Student: The target is a phage-related protein from Bartonella, possibly a single domain of it: MPSKIPWTRLDASEWMNEVSYLSPTEKCIYVMLWFQMLYTGEPLVSDLKALALYVGYPVKTFIKALDLLLLKNKMIILEDGRLWNLDVESELNESKEKSEAASKAANSRWHKKVKMTLII

The starting binder is a nanobody, numbered sequentially rather than by an antibody scheme: QVQLVESGGGLVQAGGSLRLSCGASGTGILVLTWGWYRQASGKQRELVASIDTEGDTIYADSVKGRFTISRDNAKNTVYLQMNSLKPEDTAVYYCKANVIRNNRLGPYWGQGTQVTVSS

Structure prediction before any mutation:
Amino acid sequence: MPSKIPWTRLDASEWMNEVSYLSPTEKCIYVMLWFQMLYTGEPLVSDLKALALYVGYPVKTFIKALDLLLLKNKMIILEDGRLWNLDVESELNESKEKSEAASKAANSRWHKKVKMTLII
Amino acid sequence: QVQLVESGGGLVQAGGSLRLSCGASGTGILVLTWGWYRQASGKQRELVASIDTEGDTIYADSVKGRFTISRDNAKNTVYLQMNSLKPEDTAVYYCKANVIRNNRLGPYWGQGTQVTVSS
């Protein structure tokens, strides 16, 4: 079961840089998807109607925003068709590393999975 | 199912031109963003150009002013016009599309077409 993160800290400068060029609708959709991925610790199933309902927009509006988020690399599509975000992955991996370092440590598995997803 | 097929690759002299095409087939598909990627021998695959559903484009710096991406939605086809080709443009070129089918979004890739630019 992936870890569940009920809260996180945000670097305002990084967030402003990453979302400043998005429309208000795109910002809202991006933030909601980002939080869902962070909360579950898992990539999103690409059920477009369910995701549109979750973020609170009509399906056509959601699809247009998502397509732009993919183009701008704010979201990626994994090999299995699920939606993901690399900043969320980094947040989850940092949280896991801190927890495992406290109890001992065997996190060699994670270090290459992130880079494989990015390249292909 | 959804299938992307590239065509138009080949051998060309430096300074020459080629036009690549990629068609998407499948029942009940909606194609969103198209992208052209290339992979030279021994290198990582890189984005060359993309075009979204509104016609907005992004180009790699190395091809700006020389390559033009366009799309024909009636034919579910994307094109890459490559002018002023250089030996550095030699690569396998792949089309990619974000496609909706049955309330699912998935990436699809073509099998690639070789472009070789001789000096």

What is the site like?

Tutor: Largely hydrophobic. The target's helices supply Leu48, Leu51, Ile63, Leu66, Asp67, Leu70 and Leu71, its strands Ile77, Leu78, Gly81 and Leu83, and its loops Ser46, Asp47 and Glu79. All structures and binding outcomes here are computed, not measured. Each candidate carries one mutation in the binder and is compared with the baseline, the best design so far.

Student: Does arginine 104 to threonine, in CDR3, leave binding unchanged?

Tutor: Yes, about unchanged in the prediction, so the baseline stays. Arg104 forms a salt bridge with the target's Asp47, whereas threonine only grazes Ser46 and Leu48. That bridge appears dispensable.

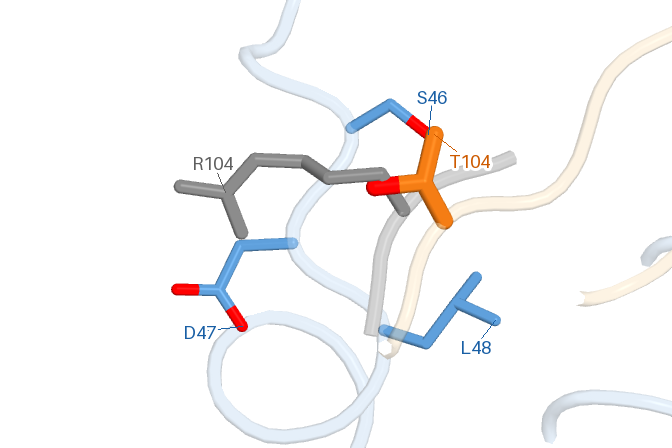
Arginine 104 to threonine beside Ser46, Asp47 and Leu48, with the old side chain gray, the new one orange and target residues blue. The close-ups each come from a single predicted structure, whose polar contacts are dashed; the text follows the consensus of the predictions, so the two can differ.

Student: Does serine 50 to tyrosine, in CDR2, favour binding or disfavour it?

Tutor: The model disfavours it. Serine hardly reaches the target's Leu71, and tyrosine rests against it. The added contact doesn't explain the decline, though the ring may be hard to accommodate.

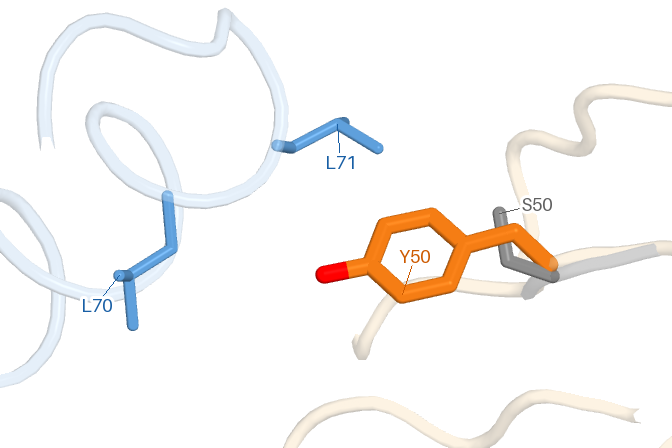
Serine 50 to tyrosine near target Leu70 and Leu71, with the old binder overlaid on the new pose.

Student: Can the threonine 33 to alanine variant, in CDR1, out-bind the baseline?

Tutor: No, it is predicted to fall short. Thr33 hydrogen-bonds to the target's Asp67 through both backbone and side chain. Alanine keeps only the backbone bond, so the hydroxyl probably helps.

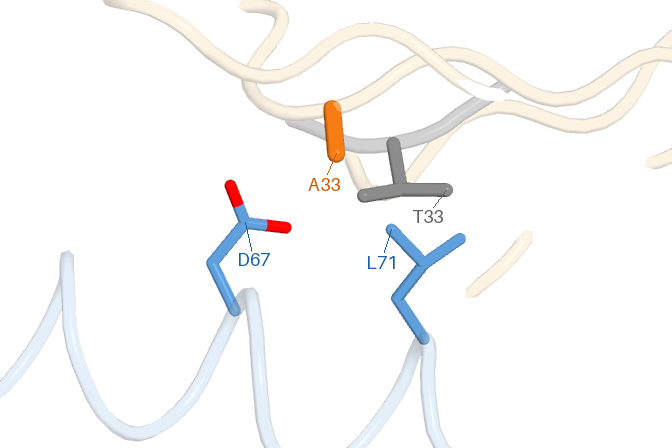
Threonine 33 to alanine, with target Asp67 and Leu71.

Student: Does leucine 105 to histidine, in CDR3, leave binding unchanged?

Tutor: No, predicted binding drops sharply. Leu105 nestles against the target's Leu48, Leu66 and Ile77, and with histidine no reliable pose emerges. A polar ring likely suits that greasy patch poorly.

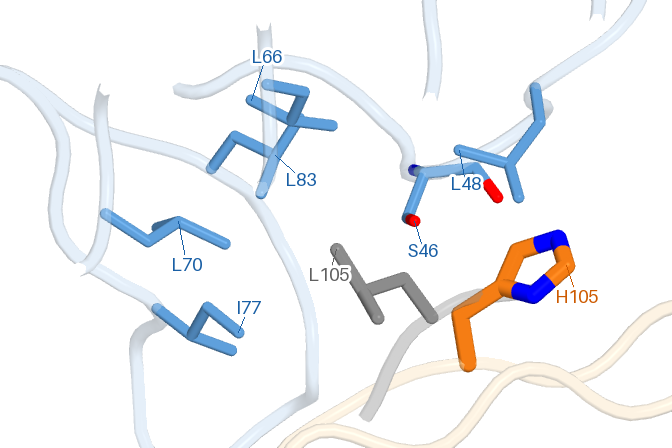
Leucine 105 to histidine, overlaid on the earlier pose among target Leu48, Leu66 and Ile77.

Student: Does leucine 105 to serine favour binding or disfavour it?

Tutor: It strongly disfavours it in the model, and the pose is again uncertain. Serine is small and polar, so it presumably leaves the space against those hydrophobic residues unfilled.

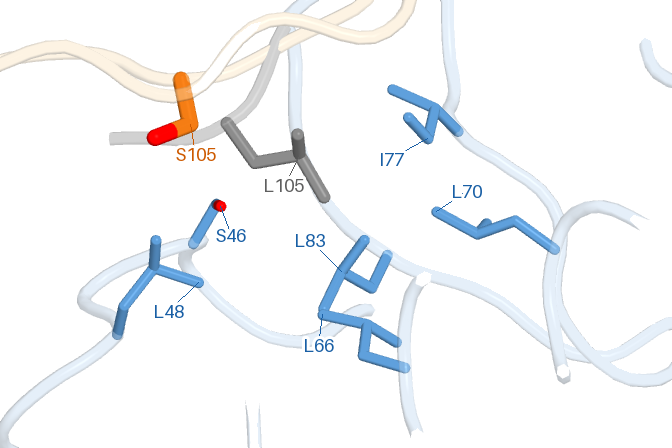
Leucine 105 to serine, overlaid on the earlier pose among target Leu48, Leu66 and Ile77.

Student: Can the asparagine 103 to glycine variant, in CDR3, out-bind the baseline?

Tutor: No, its computed binding is weaker. Asn103 hydrogen-bonds to the target's Asp47 and the backbone of Leu48 and Lys49, and its own backbone pairs with that of Leu48. Glycine merely brushes this stretch, and losing the network plausibly accounts for the cost.

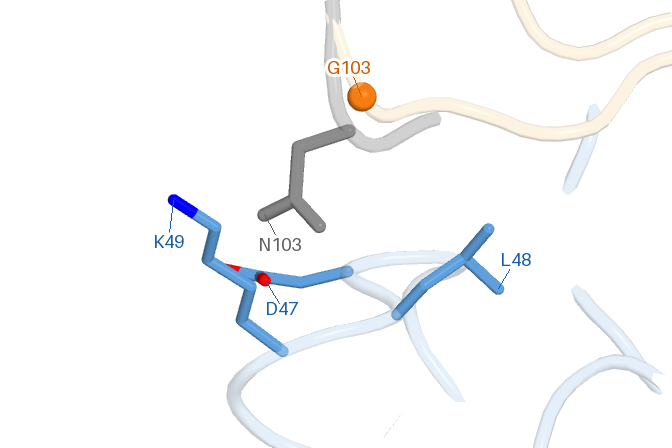
Asparagine 103 to glycine, with target Asp47, Leu48 and Lys49.

Student: Does asparagine 103 to arginine leave binding unchanged?

Tutor: No, it is expected to go down. Arginine lies against the target's Lys49 without asparagine's hydrogen bonds, and the binder's Leu105 loses touch with target Leu66. The binder's Thr53 gains bonds to target Asp67, apparently without making up the loss.

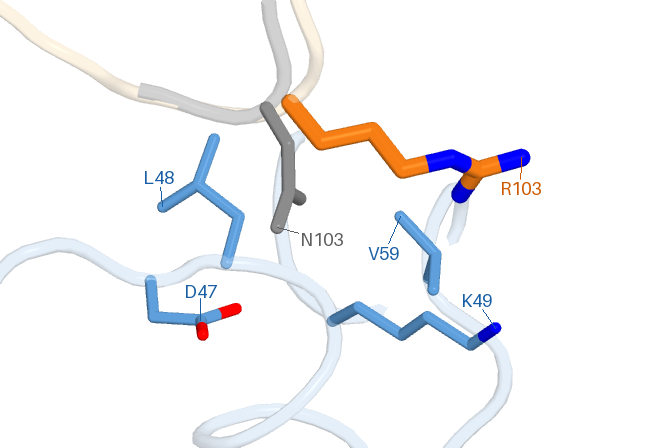
Asparagine 103 to arginine, with target Asp47, Leu48, Lys49 and Val59.

Student: Does asparagine 98 to arginine, in CDR3, favour binding or disfavour it?

Tutor: The prediction disfavours it. Asn98 only skims the target's Asp67, Leu70 and Ile77. Arginine makes a salt bridge with Asp67, bonds to its backbone and leans on Leu70. These gains don't explain the result, though burying a charge near leucines may be costly.

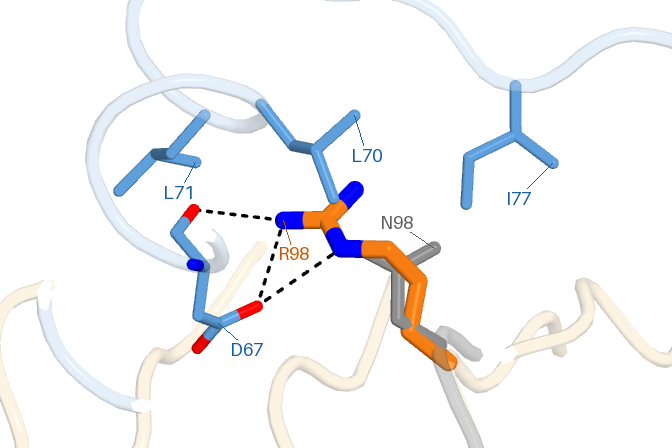
Asparagine 98 to arginine, with target Asp67, Leu70, Leu71 and Ile77.

Student: Can the leucine 105 to arginine variant out-bind the baseline?

Tutor: No, it falls far short in the prediction, with no dependable pose. A long, charged side chain seems a poor substitute for leucine against the target's Leu48, Leu66 and Ile77.

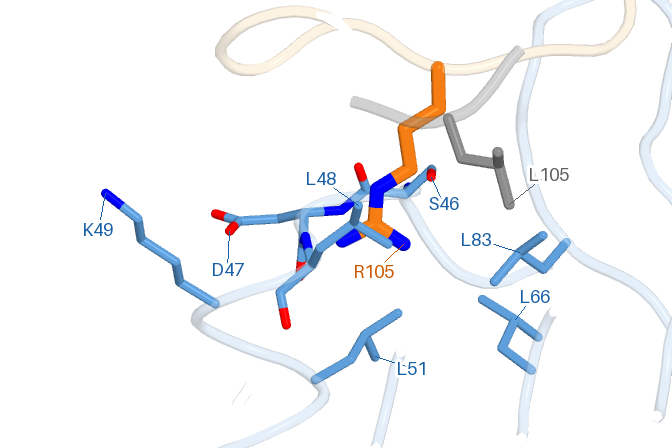
Leucine 105 to arginine, overlaid on the earlier pose near target Asp47, Leu48, Leu51 and Leu66.

Student: Does proline 107 to alanine, in CDR3, leave binding unchanged?

Tutor: No, predicted binding goes up, and this candidate becomes the baseline. Proline sits against the target's Ile77, which alanine scarcely reaches, so the local contact doesn't explain the gain. Removing the rigid ring may let the loop settle: the binder's Leu105 now also meets target Leu70 and hydrogen-bonds through its backbone to Ser46.

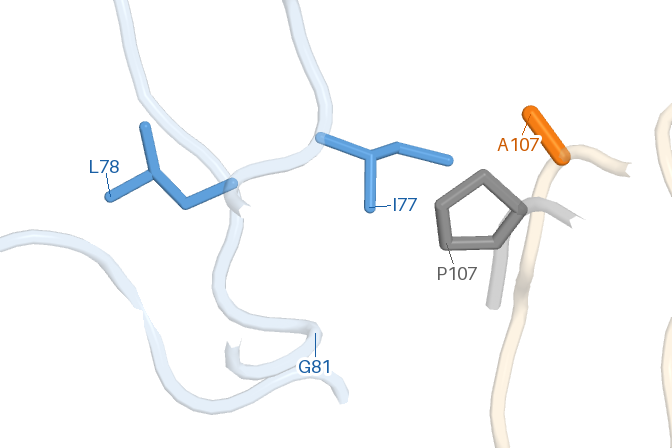
Proline 107 to alanine, with target Ile77, Leu78 and Gly81.

Student: Does leucine 105 to tyrosine favour binding or disfavour it?

Tutor: It is heavily disfavoured in the model. Leucine's fit against the target's Leu48, Leu66, Leu70 and Ile77 gives way to no trustworthy pose. Taken with histidine, serine and arginine, this suggests the patch wants both leucine's size and its nonpolar character.

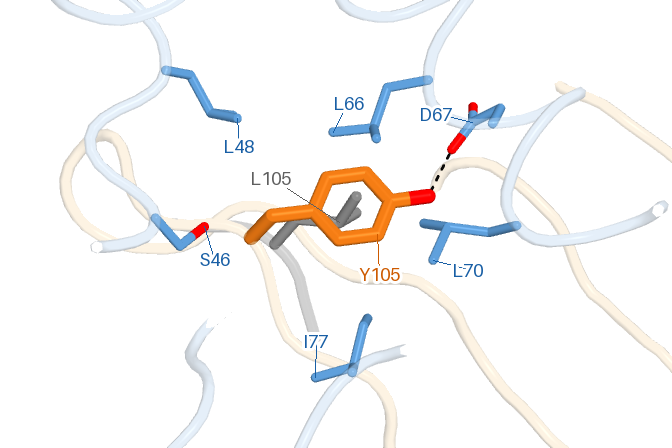
Leucine 105 to tyrosine, with target Leu48, Leu66, Leu70 and Ile77.

Student: Can the leucine 32 to glutamate variant, in CDR1, out-bind the baseline?

Tutor: No, it is predicted to be much weaker, and its pose is unresolved. Leu32 lies against the target's Ile63 and Asp67. Glutamate would remove a hydrophobic side chain and put negative charge beside an aspartate, and either could hurt.

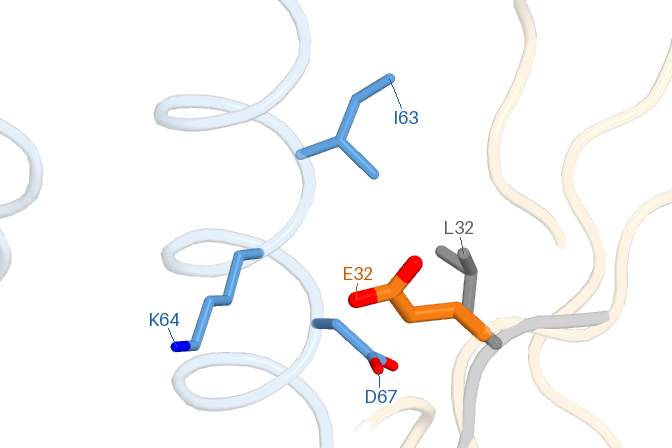
Leucine 32 to glutamate, overlaid on the earlier pose near target Ile63, Lys64 and Asp67.

Student: Does isoleucine 58 to valine, in CDR2, leave binding unchanged?

Tutor: No, computed binding rises, and the mutation joins Ala107 in the baseline. Ile58 has only glancing contact with the target's Leu71 and Lys72, while valine settles onto Leu71. The shorter branch may allow a closer fit, even though the binder's Glu54 loses its salt bridge with target Lys64.

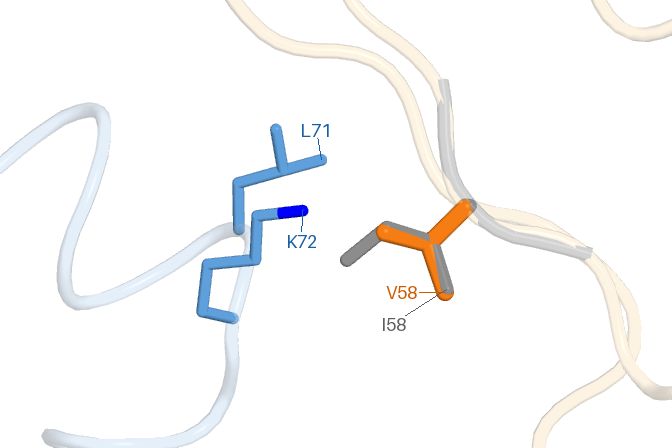
Isoleucine 58 to valine near target Leu71 and Lys72, with the old binder overlaid on the new pose.

Student: Does isoleucine 100 to tyrosine, in CDR3, favour binding or disfavour it?

Tutor: The model disfavours it. Both side chains contact the target's Leu48 and Ile63, but with tyrosine the contacts around target Asp67 rearrange: the binder's Thr53 loses its backbone bond there and Thr33 gains one. The larger ring may shift how the nanobody sits.

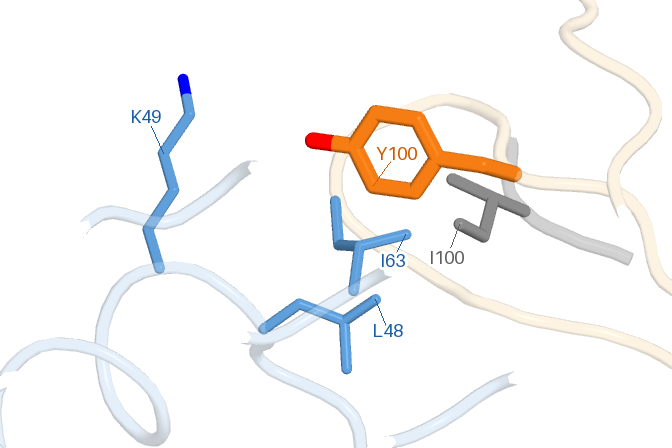
Isoleucine 100 to tyrosine, with target Leu48, Lys49 and Ile63.

Student: Can the leucine 32 to alanine variant out-bind the baseline?

Tutor: No, predicted binding is far weaker. Leu32 now only brushes the target's Ile63, Asp67 and Leu70, and alanine brushes just Asp67, too little change to explain the drop. Since glutamate also fares badly, leucine's hydrophobic bulk may support the binder's own loops.

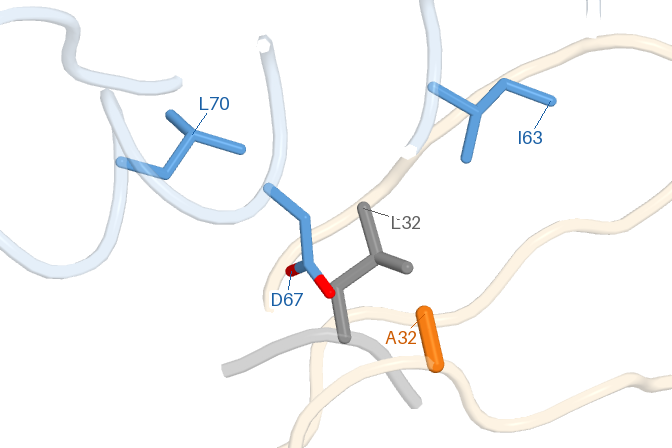
Leucine 32 to alanine, with target Ile63, Asp67 and Leu70.

Student: On the present baseline, does asparagine 103 to glycine leave binding unchanged?

Tutor: No, predicted binding goes up, and Gly103 enters the baseline. Asparagine's side-chain bonds vanish, but this time glycine keeps the backbone pairing with the target's Leu48. The binder's Leu105 pairs backbones with target Ser46, its Arg104 bonds to that serine, and its Lys96 bonds to the backbone of target Ile77.

Student: Why does the same mutation give a different answer?

Tutor: The background now includes Ala107 and Val58. Together with glycine's flexibility, they may let CDR3 lie closer along the target's backbone, though no candidate shows which of the two matters.

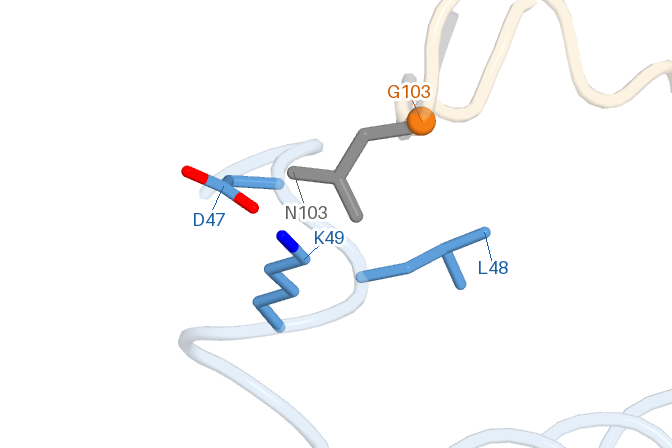
Asparagine 103 to glycine, with target Asp47, Leu48 and Lys49.

Student: Does arginine 104 to tyrosine favour binding or disfavour it?

Tutor: The prediction strongly disfavours it. Tyrosine lies against the target's Ser46 and Asp47 without arginine's hydrogen bond to Ser46, and the binder's Thr33 loses target Leu70. Threonine is tolerated on the starting design, so the trouble may be the ring's bulk or a greater reliance on arginine in this loop.

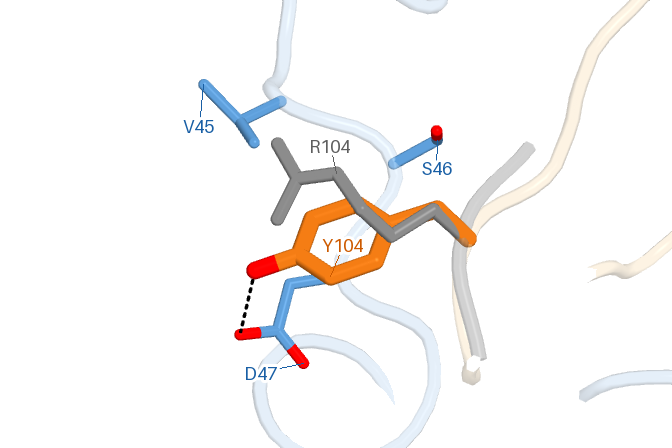
Arginine 104 to tyrosine, with target Val45, Ser46 and Asp47.

Student: Can the threonine 53 to alanine variant, in CDR2, out-bind the baseline?

Tutor: No, it falls far behind in the model. Thr53 rests on the target's Asp67 and hydrogen-bonds to it through backbone and side chain, while alanine holds no lasting contact. The binder's Thr33 picks up a bond to Asp67, but that seems an inadequate replacement.

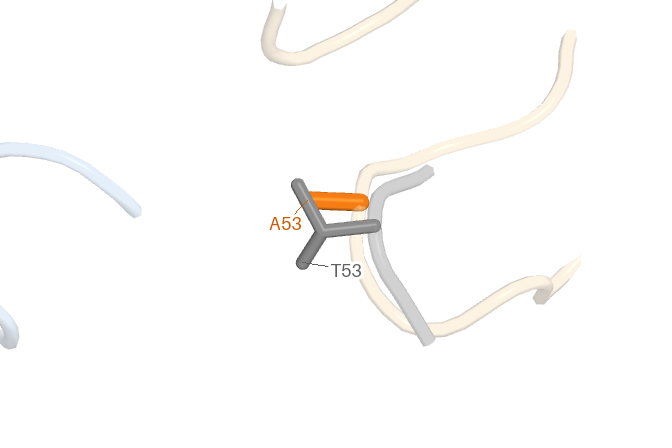
Threonine 53 to alanine, with the old binder overlaid on the new pose and no target residue near enough to draw.

Student: Which design is best overall?

Tutor: The one combining proline 107 to alanine, isoleucine 58 to valine and asparagine 103 to glycine. It is predicted to bind far better than the start, with a confidently modelled interface.

Its sequence is: QVQLVESGGGLVQAGGSLRLSCGASGTGILVLTWGWYRQASGKQRELVASIDTEGDTVYADSVKGRFTISRDNAKNTVYLQMNSLKPEDTAVYYCKANVIRNGRLGAYWGQGTQVTVSS

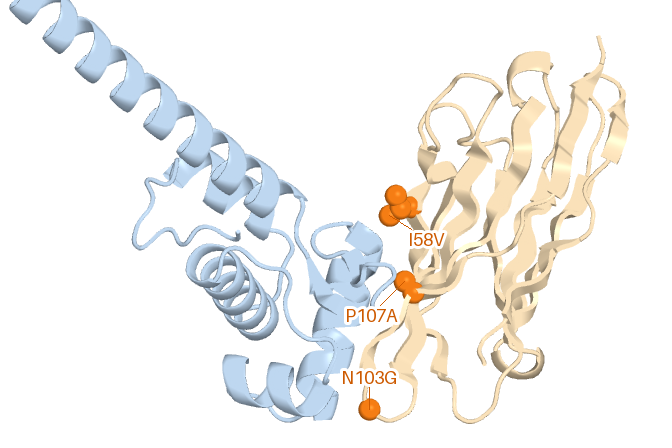
The final complex, with the target pale blue, the binder pale orange and the side chains that differ from the start as orange spheres.

Student: So what does this target want from a binder?

Tutor: The predictions favour compact nonpolar side chains on its hydrophobic face: the binder's Leu105 against target Leu48, Leu66 and Ile77, Ile100 against Leu48 and Ile63, and Val58 against Leu71. They also favour keeping the binder's Leu32, despite its light contact.

Among polar contacts, they favour threonine at binder position 53 to hydrogen-bond with target Asp67, with Thr33 nearby over Leu70 and Leu71. In CDR3 they favour Ala107, backbone pairing with target Ser46 and Leu48, and Arg104 bonded to Ser46, with Gly103 helping only in the later background.

They argue against polar, charged or aromatic replacements at binder position 105, glutamate or alanine at 32, arginine at 98 or 103, and tyrosine at 50, 100 or 104. An added contact, even a salt bridge, does not by itself improve predicted binding.